# Mutating a nanobody against Staphylococcus ThiS

The target was the sulfur carrier protein ThiS from Staphylococcus.

Target sequence: MVNTKEVSLMNLNINGDAFEIDRLMTIAELIECLEIEGKRIAIELNGQVIKRSLWPTYTLSDNDQIEILEFVGGG

Starting nanobody, numbered sequentially along the chain: QVQLVESGGGLVQPGGSLRLSCVDSRSISSKYPKNWYRQAPGKERELVAALLKRDVTMYADSVKGRFTISRDNAKNTVYLQMRDLKPEDTAVYYCNLGRRLLGENTPWGQGTQVTVSS

A model of the two together, with the target as the first chain:
């Protein structure tokens, strides 16, 4: 039994700014929590573009560097 | 149009505490994430804390461990509890809908001034 399981904090760098987030999550879950899933976006993680098909299963790791690019055209 | 009203700012000494409040009197925004932002003179507005879907919390590294975001749905209020305040926390603090890390179009309120000075 682990008394501190809800203390699984994750540090992420998102678009150049450092954040502490209170749980582990996938790329898709982060996008949902930020409410940008309906936008046209690209995800670069640690210098690597991550295909949209992998987002639901790609679990973020502590200290990951994430660049989220939003495209304005095409709605 | 959602309007959120910030309050609770003031002048405080370093090491002090303040609790900011963000009130939605119409309660229509209770379904939406709410964020606290701040803007110091001559600087861009920055995200400080977010209360996201499923009560996920996210904090800027500069305030982690010192600030706590929470909500009281019975009062339609989101709070930012600030502890161990430092001069660099001096800013106008704003509450807004937290949908847009990538570019914010939501109108800003008047904010509440926090000044940390000895």
């Amino acid at each position: 039994m682990v008394n501190t399981k809800e203390v699984s904090l994750m540090n992420l760098n998102i678009n150049g700014d450092a954040f502490e987030i209170d749980r582990l999550m996938t790329i898709a879950e982060l996008i949902e929590c930020l409410e940008i899933e309906g936008k046209r976006i690209a995800i670069e993680l640690n210098g690597q573009v991550i295909k949209r098909s992998l987002w639901p299963t790609y679990t973020l790791s502590d200290n990951d560097q994430i660049e989220i690019l939003e495209f304005v055209g095409g709605g | 149009q959602v309007q959120l009203v910030e309050s609770g700012g003031g002048l405080v000494q370093p090491g002090g505490s303040l609790r900011l409040s963000c009130v939605d009197s119409r309660s229509i925004s209770s379904k939406y994430p709410k964020n606290w932002y701040r803007q110091a003179p001559g600087k861009e507005r920055e995200l400080v804390a977010a209360l996201l879907k499923r009560d996920v919390t996210m904090y800027a590294d500069s305030v982690k461990g010192r600030f706590t975001i929470s909500r009281d749905n019975a009062k339609n209020t989101v709070y930012l509890q600030m502890r161990d305040l430092k001069p660099e926390d001096t800013a106008v603090y704003y509450c807004n809908l937290g949908r847009r890390l990538l570019g914010e179009n939501t109108p800003w309120g008047q904010g509440t001034q926090v000044t940390v000075s000895s």

All structures and outcomes here are computed predictions, and none has been tested by experiment.

## CDR3, CDR1 and the surface around target Leu34

The first variant carried L101A in CDR3, where the binder's Leu101 had packed against target Leu34. With L101A installed, the binder was predicted to be equivalent to its parent, the starting design, which was retained. Ala101 made no lasting contact with the target, suggesting that the leucine's packing had contributed little in this setting.

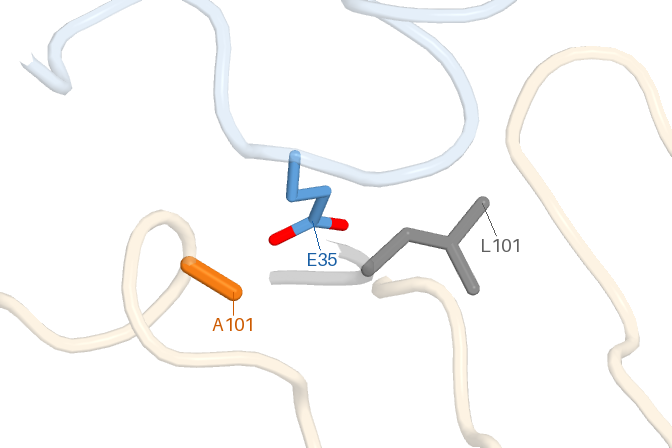
L101A near target Glu35, with the old binder laid onto the new pose, the old side chain in gray, the new one in orange and target residues in blue. Dashes in these pictures mark polar contacts in a single prediction; the text follows the consensus of the predictions, so the two can differ.

G98T and G103S replaced two CDR3 glycines. Gly98 had only grazed target Leu34, and Gly103 had no regular partner. The mutant was expected to bind more avidly than the parent, and it became the new parent. Thr98 made no lasting contact, while Ser103 just brushed target Glu70, so the contacts explain little. Glycine is unusually flexible, and replacing it may have steadied the loop.

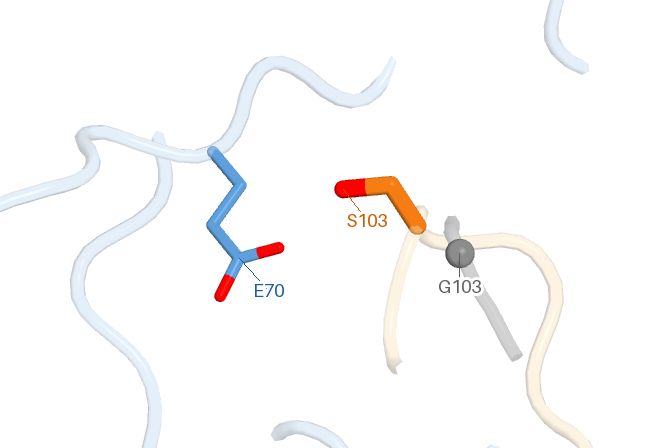
G103S beside target Glu70.

Next, P33L in CDR1 was paired with L101A. In this parent, the binder's Pro33 made no persistent contact, and Leu101 lay against target Ile14 and Leu34. The variant was predicted to bind more avidly, and both mutations were carried forward. Leu33 packed on target Glu35, while Ala101 packed on target Leu34 and formed a hydrogen bond with it, backbone to backbone. The binder's Arg100 gained a salt bridge to target Glu70, although Leu102 left target Ile36 and Glu104 lost its salt bridge to target Lys39. A small residue at 101 may have let the backbones approach, but L101A alone had been neutral earlier, so neither mutation can take sole credit.

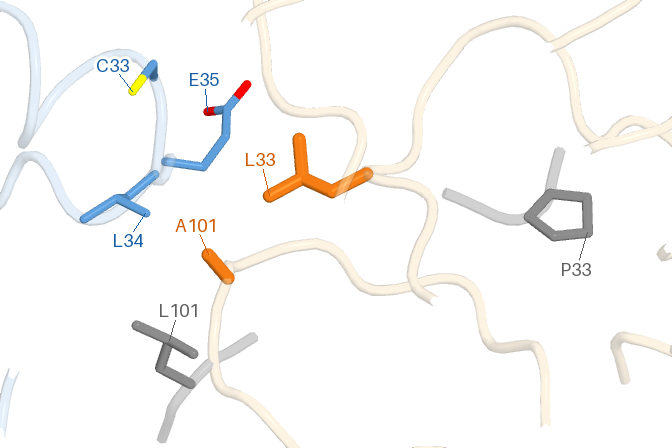
L101A and P33L with target Cys33, Leu34 and Glu35, the old binder laid onto the new pose.

## CDR2, CDR3 and the patch around target Phe19

V56I and Y59W enlarged two CDR2 residues. Val56 had rested on target Arg23, Met25 and Cys33, and the backbone of Tyr59 had been hydrogen-bonded to that of target Glu20. When modeled, the pair appeared to impair binding severely and was discarded. Both new residues kept those contacts, but the binder's Asp55 and Lys64 lost hydrogen bonds to target Arg23 and Asn11, respectively. The added bulk may have shifted the neighboring chain.

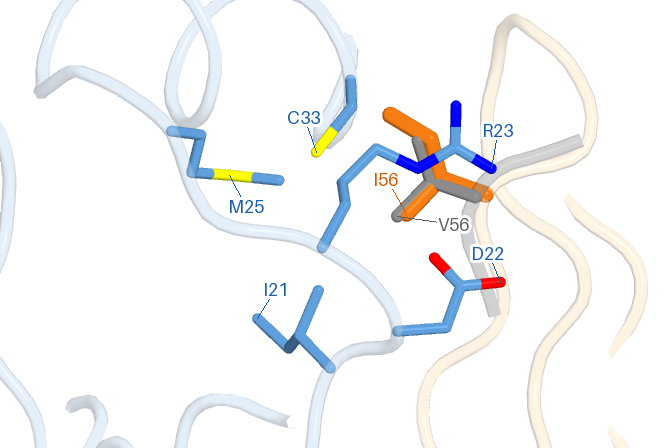
V56I among target Ile21, Asp22, Arg23, Met25 and Cys33.

In CDR3, R99I and L102Y altered residues that had made only glancing contact, Arg99 with target Glu35 and Leu102 with target Ile14 and Phe19. With these installed, the binder was predicted to be inferior, and the parent stayed. Neither new residue engaged the target steadily. The binder's Lys53 also lost its packing and backbone bond with target Cys33, and Arg100 lost its salt bridge to target Glu70. Tyrosine's hydroxyl may have suited the nonpolar patch poorly, or Arg99 may have supported the loop.

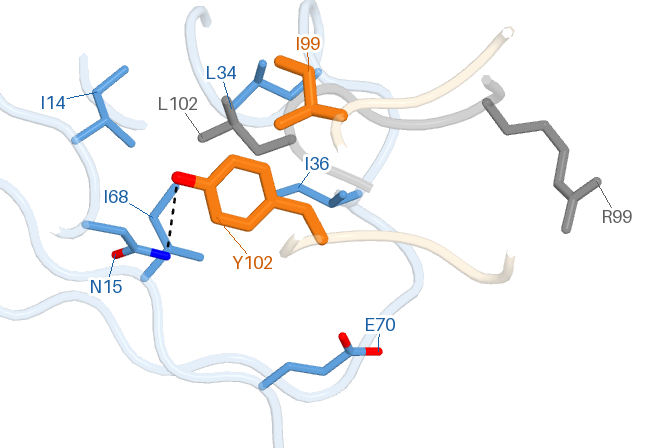
L102Y and R99I with target Ile14, Asn15, Leu34, Ile36, Ile68 and Glu70, the old binder laid onto the new pose.

M58L in CDR2 came with N105P in CDR3. Met58 had packed on target Phe19 and Ile21, whereas Asn105 had no stable contact. This mutant was expected to bind less avidly than the parent and was dropped. Leu58 preserved the packing, and Pro105 made no steady contact. However, the binder's Arg100 exchanged target Ile36 and the Glu70 salt bridge for packing on Glu35. Proline restricts the backbone and could have reshaped CDR3.

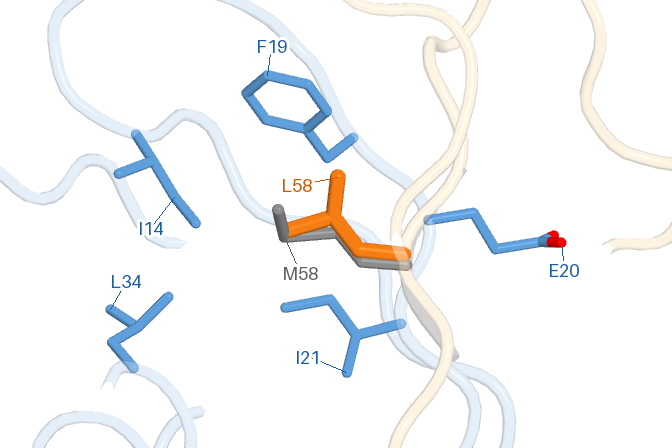
M58L with target Ile14, Phe19, Glu20, Ile21 and Leu34.

T57I and M58F changed adjacent CDR2 residues. Thr57 had packed on target Asp22 and hydrogen-bonded to it through both backbone and side chain, while Met58 had covered target Phe19 and Ile21. The variant was predicted to bind far less avidly and was rejected. It could not be placed reliably on the target. One possibility is that a rigid ring did not fit where flexible methionine had, though the isoleucine may also have contributed.

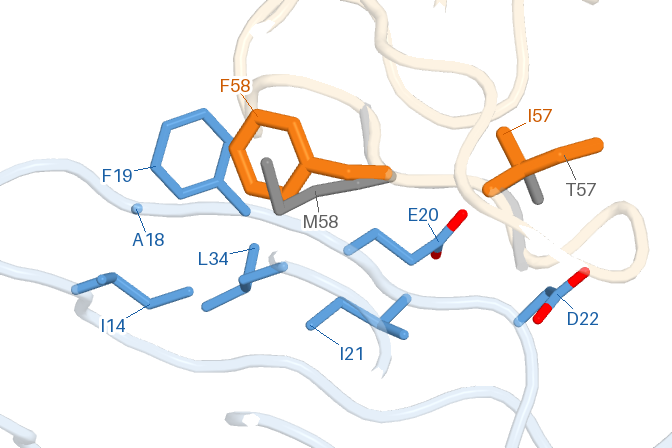
M58F and T57I laid onto the earlier design's pose, with target Ile14, Phe19, Ile21 and Asp22 among the residues drawn.

L102F stood alone, replacing the CDR3 leucine that had lightly touched target Ile14 and Phe19. When modeled, it appeared to enhance binding, and this variant became the parent. Phe102 packed against target Ile14, Phe19 and Leu34. The gain belonged to this mutation, probably because a broad nonpolar ring covered a hydrophobic patch that leucine had hardly reached. The tyrosine tried earlier differed by a hydroxyl, but it had also been accompanied by R99I.

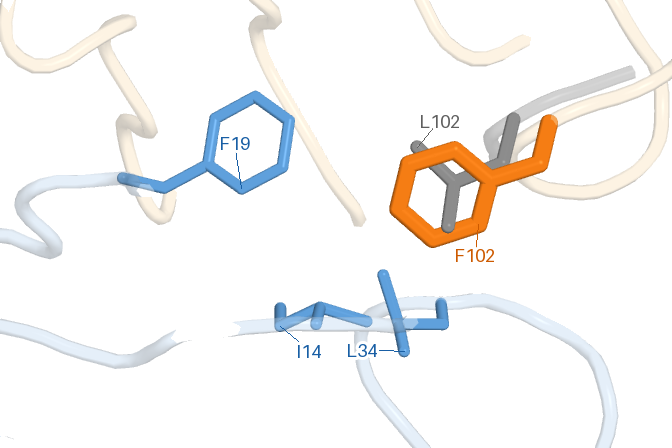
L102F with target Ile14, Phe19 and Leu34.

Y59W was then combined with R100L. Tyr59 had shared a backbone bond with target Glu20. Arg100 had packed on target Glu35, Ile36 and Lys39, tolerating the lysine's like charge while forming a salt bridge with Glu70. With both mutations installed, the binder was predicted to be far inferior, so the parent remained. No dependable binding pose emerged. Leucine could not supply the salt bridge, and Trp59 had now appeared in two badly affected variants, making either mutation a plausible cause.

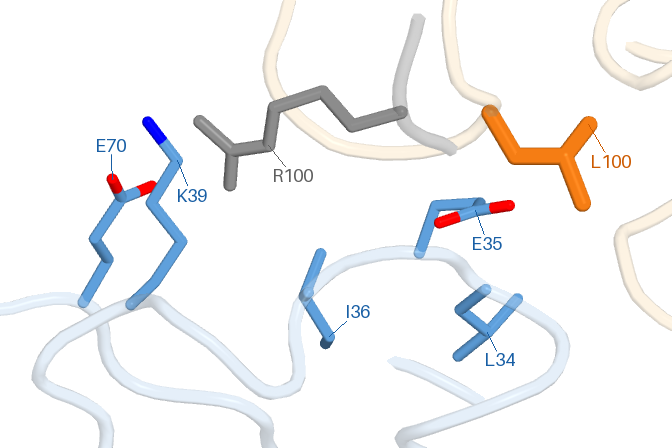
R100L laid onto the earlier design's pose, with target Leu34, Glu35, Ile36, Lys39 and Glu70.

## CDR2 along target Glu20 to Arg23

D55Q and Y59F removed a charge and a hydroxyl from the binder. Asp55 had skimmed target Asp22 and Arg23, and Tyr59 had bonded to the backbone of target Glu20. The mutant was expected to bind much as the parent did and was not adopted. Phe59 kept the backbone bond, while Gln55 and the binder's Arg54 each gained a backbone-mediated hydrogen bond with target Arg23. The tyrosine hydroxyl therefore seemed dispensable.

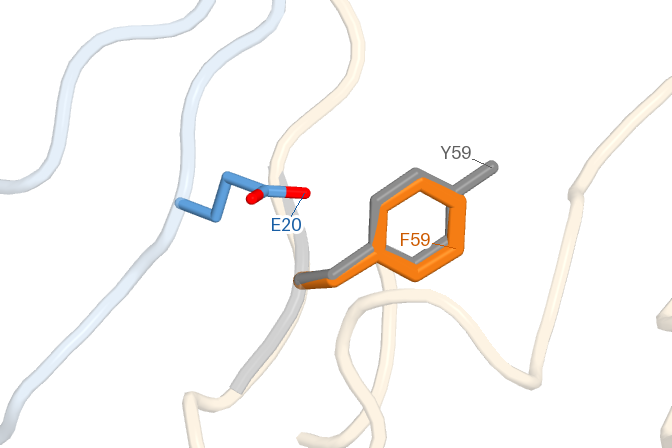
Y59F beside target Glu20.

D55L and Y59N changed the same binder positions, with their light touch on target Asp22 and Arg23 and their backbone bond to Glu20. This variant was predicted to bind far less avidly and was set aside. Its placement on the target was uncertain. Position 59 may need a ring of phenylalanine's size to support the strand, or leucine may have been ill suited to the charged surroundings of position 55.

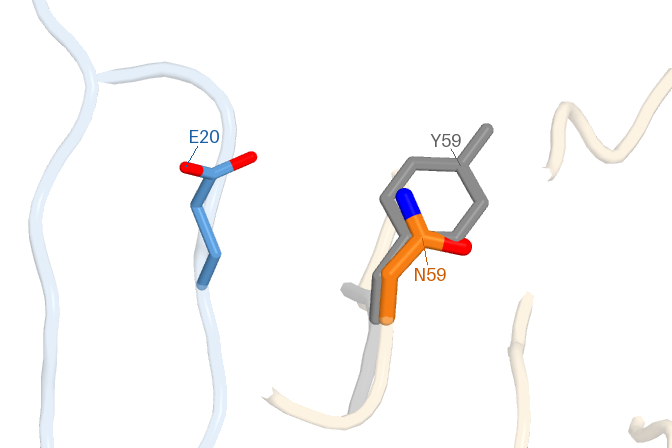
Y59N beside target Glu20, laid onto the earlier design's pose.

D55E and Y59F followed, lengthening the binder's acid near target Asp22 and Arg23 and trimming the tyrosine bonded to target Glu20. When modeled, they appeared to leave binding essentially unaffected, and the parent was kept. Phe59 held its backbone bond, and Glu55 and Arg54 gained backbone-mediated bonds with target Arg23. Because glutamine and glutamate behaved alike, charge at 55 probably mattered little.

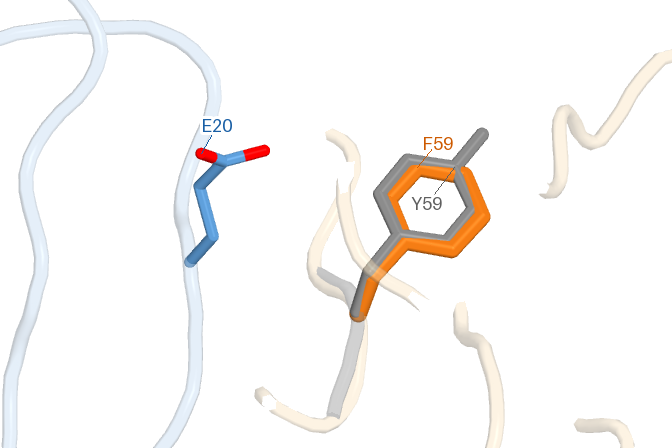
Y59F, from the variant also carrying D55E, beside target Glu20.

## CDR1, CDR2 and the target's Asp22 and Glu32 to Glu35

L33I was paired with T57H. The binder's Leu33 had packed on target Leu34 and Glu35, and Thr57 had hydrogen-bonded to target Asp22. With these installed, the binder was predicted to be equivalent, leaving the parent in place. Ile33 kept the packing, His57 kept the hydrogen bonds and also lay against Asp22, and the binder's Arg54 gained a backbone-mediated bond with target Arg23. Both positions seemed to accept a new shape that preserved their contacts.

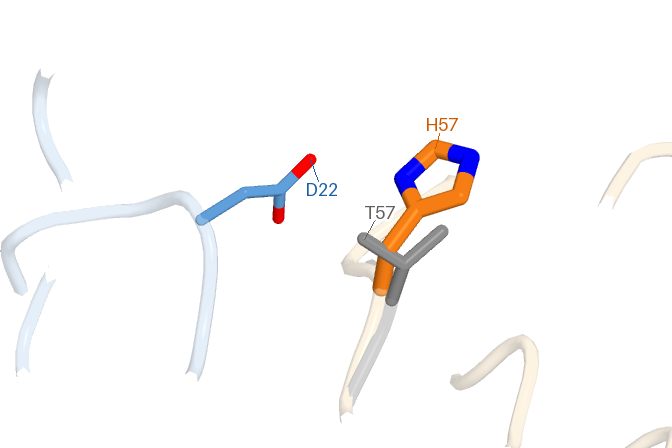
T57H beside target Asp22.

R54D and T57L altered two polar CDR2 residues. Arg54 had formed a salt bridge with target Glu32, and Thr57 had bonded to target Asp22 through backbone and side chain. The mutant was expected to bind more avidly than the parent and replaced it. Leu57 retained the bonds involving backbone and packed on Asp22, giving up the side-chain bond, while Asp54 sat near the like charge of Glu32. These contacts do not explain the gain. Leucine may have packed well enough to offset the repulsion, but neither mutation was tried alone.

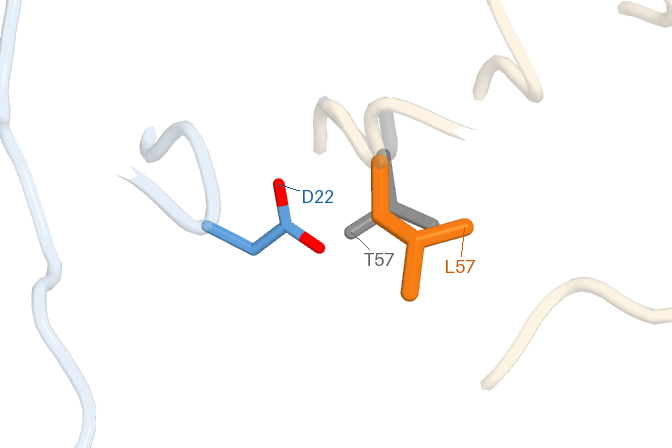
T57L beside target Asp22.

M58L returned with R99K. The binder's Met58 had packed on target Phe19 and Ile21, and Arg99 had grazed target Glu35. The variant was predicted to bind about as well as the parent and was not taken forward. Both replacements reproduced the old contacts. Leucine thus seemed acceptable at 58, which pointed tentatively to N105P as the cause of the earlier loss.

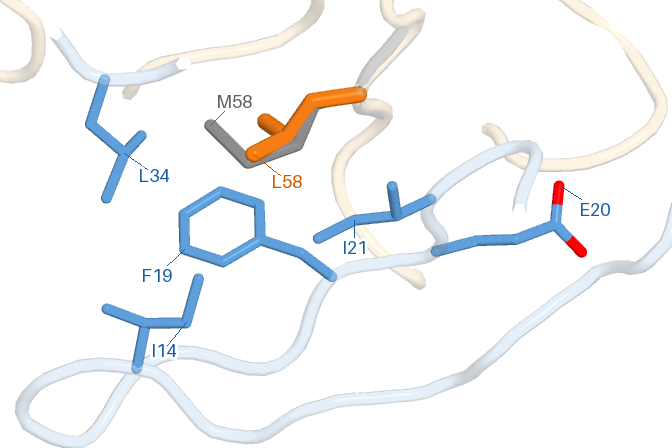
M58L, from the variant also carrying R99K, with target Ile14, Phe19, Glu20, Ile21 and Leu34.

K53F and A101V introduced larger nonpolar side chains. Lys53 had packed on target Glu32, Cys33 and Glu35, with a salt bridge to Glu32 and a backbone bond to Cys33. Ala101 had packed on target Leu34 and bonded to its backbone. As modeled, the pair appeared to impair binding severely and was discarded. No trustworthy pose was found. Phenylalanine removed a positive charge between acidic residues, and branched valine may have obstructed the close backbone approach.

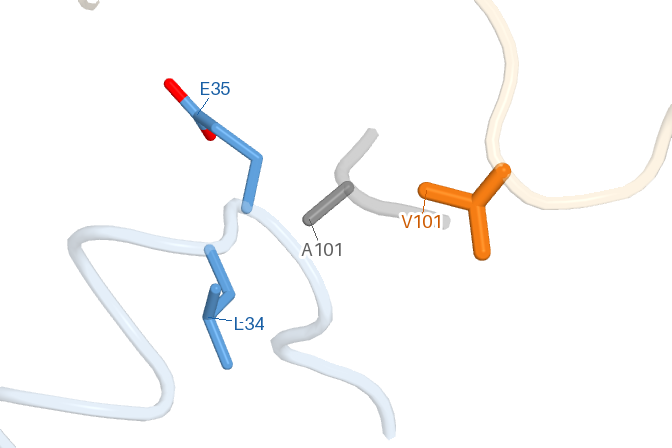
A101V laid onto the earlier design's pose, with target Leu34 and Glu35.

L52F and F102A moved aromatic bulk from CDR3 to CDR2. Leu52 had packed on target Cys33 and Leu34, and Phe102 on target Ile14, Phe19 and Leu34. With both installed, the binder was predicted to be far inferior, and the parent stood. The complex could not be modeled with confidence. Alanine presumably left the hydrophobic patch uncovered, while Phe52 may have crowded the target's helix.

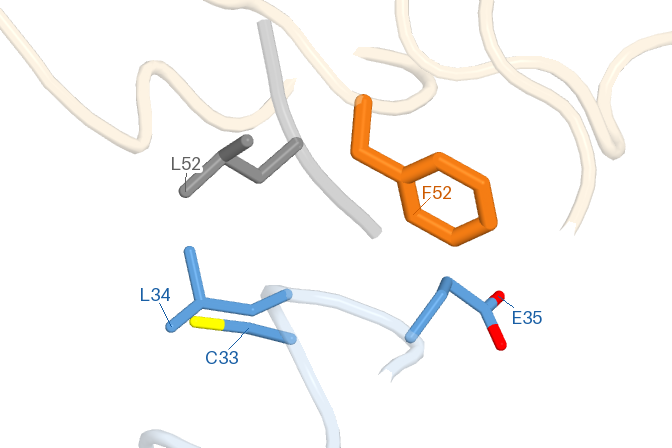
L52F laid onto the earlier design's pose, with target Cys33, Leu34 and Glu35.

## The interface as a whole

The best design carried P33L, R54D, T57L, G98T, L101A, L102F and G103S. It was predicted to bind far better than the starting nanobody, with a confidently modeled interface.

Final sequence: QVQLVESGGGLVQPGGSLRLSCVDSRSISSKYLKNWYRQAPGKERELVAALLKDDVLMYADSVKGRFTISRDNAKNTVYLQMRDLKPEDTAVYYCNLTRRAFSENTPWGQGTQVTVSS

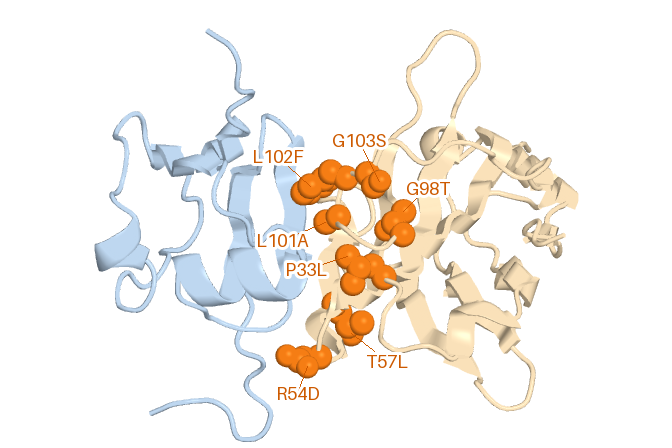
The final complex, with the target in pale blue, the binder in pale orange and side chains that differ from the start as orange spheres.

The predictions favored a binder that paired its backbone with the target's, through Leu57, Tyr59 and Asp61 opposite target Asp22, Glu20 and Ala18, and through Lys53 and Ala101 opposite target Cys33 and Leu34. They also favored nonpolar cover for target Ile14, Phe19, Ile21 and Leu34. Phenylalanine at binder position 102 had the clearest support, alongside methionine or leucine at 58 and the unchanged Leu47, Leu52 and Val56.

Elsewhere on the binder, the models favored leucine or isoleucine at 33, lysine at 53 beside target Glu32, a polar residue at 55, tyrosine or phenylalanine at 59, arginine at 100 and alanine at 101. Thr98 with Ser103, and Asp54 with Leu57, were supported only as pairs.

The predictions argued against added bulk at 52, 56 and 58, tryptophan or asparagine at 59, valine at 101, tyrosine or alanine at 102, proline at 105, and nonpolar replacements at 53, 55, 99 and 100. Each was tried only with a second mutation, so these are cautions about combinations and do not establish individual causes.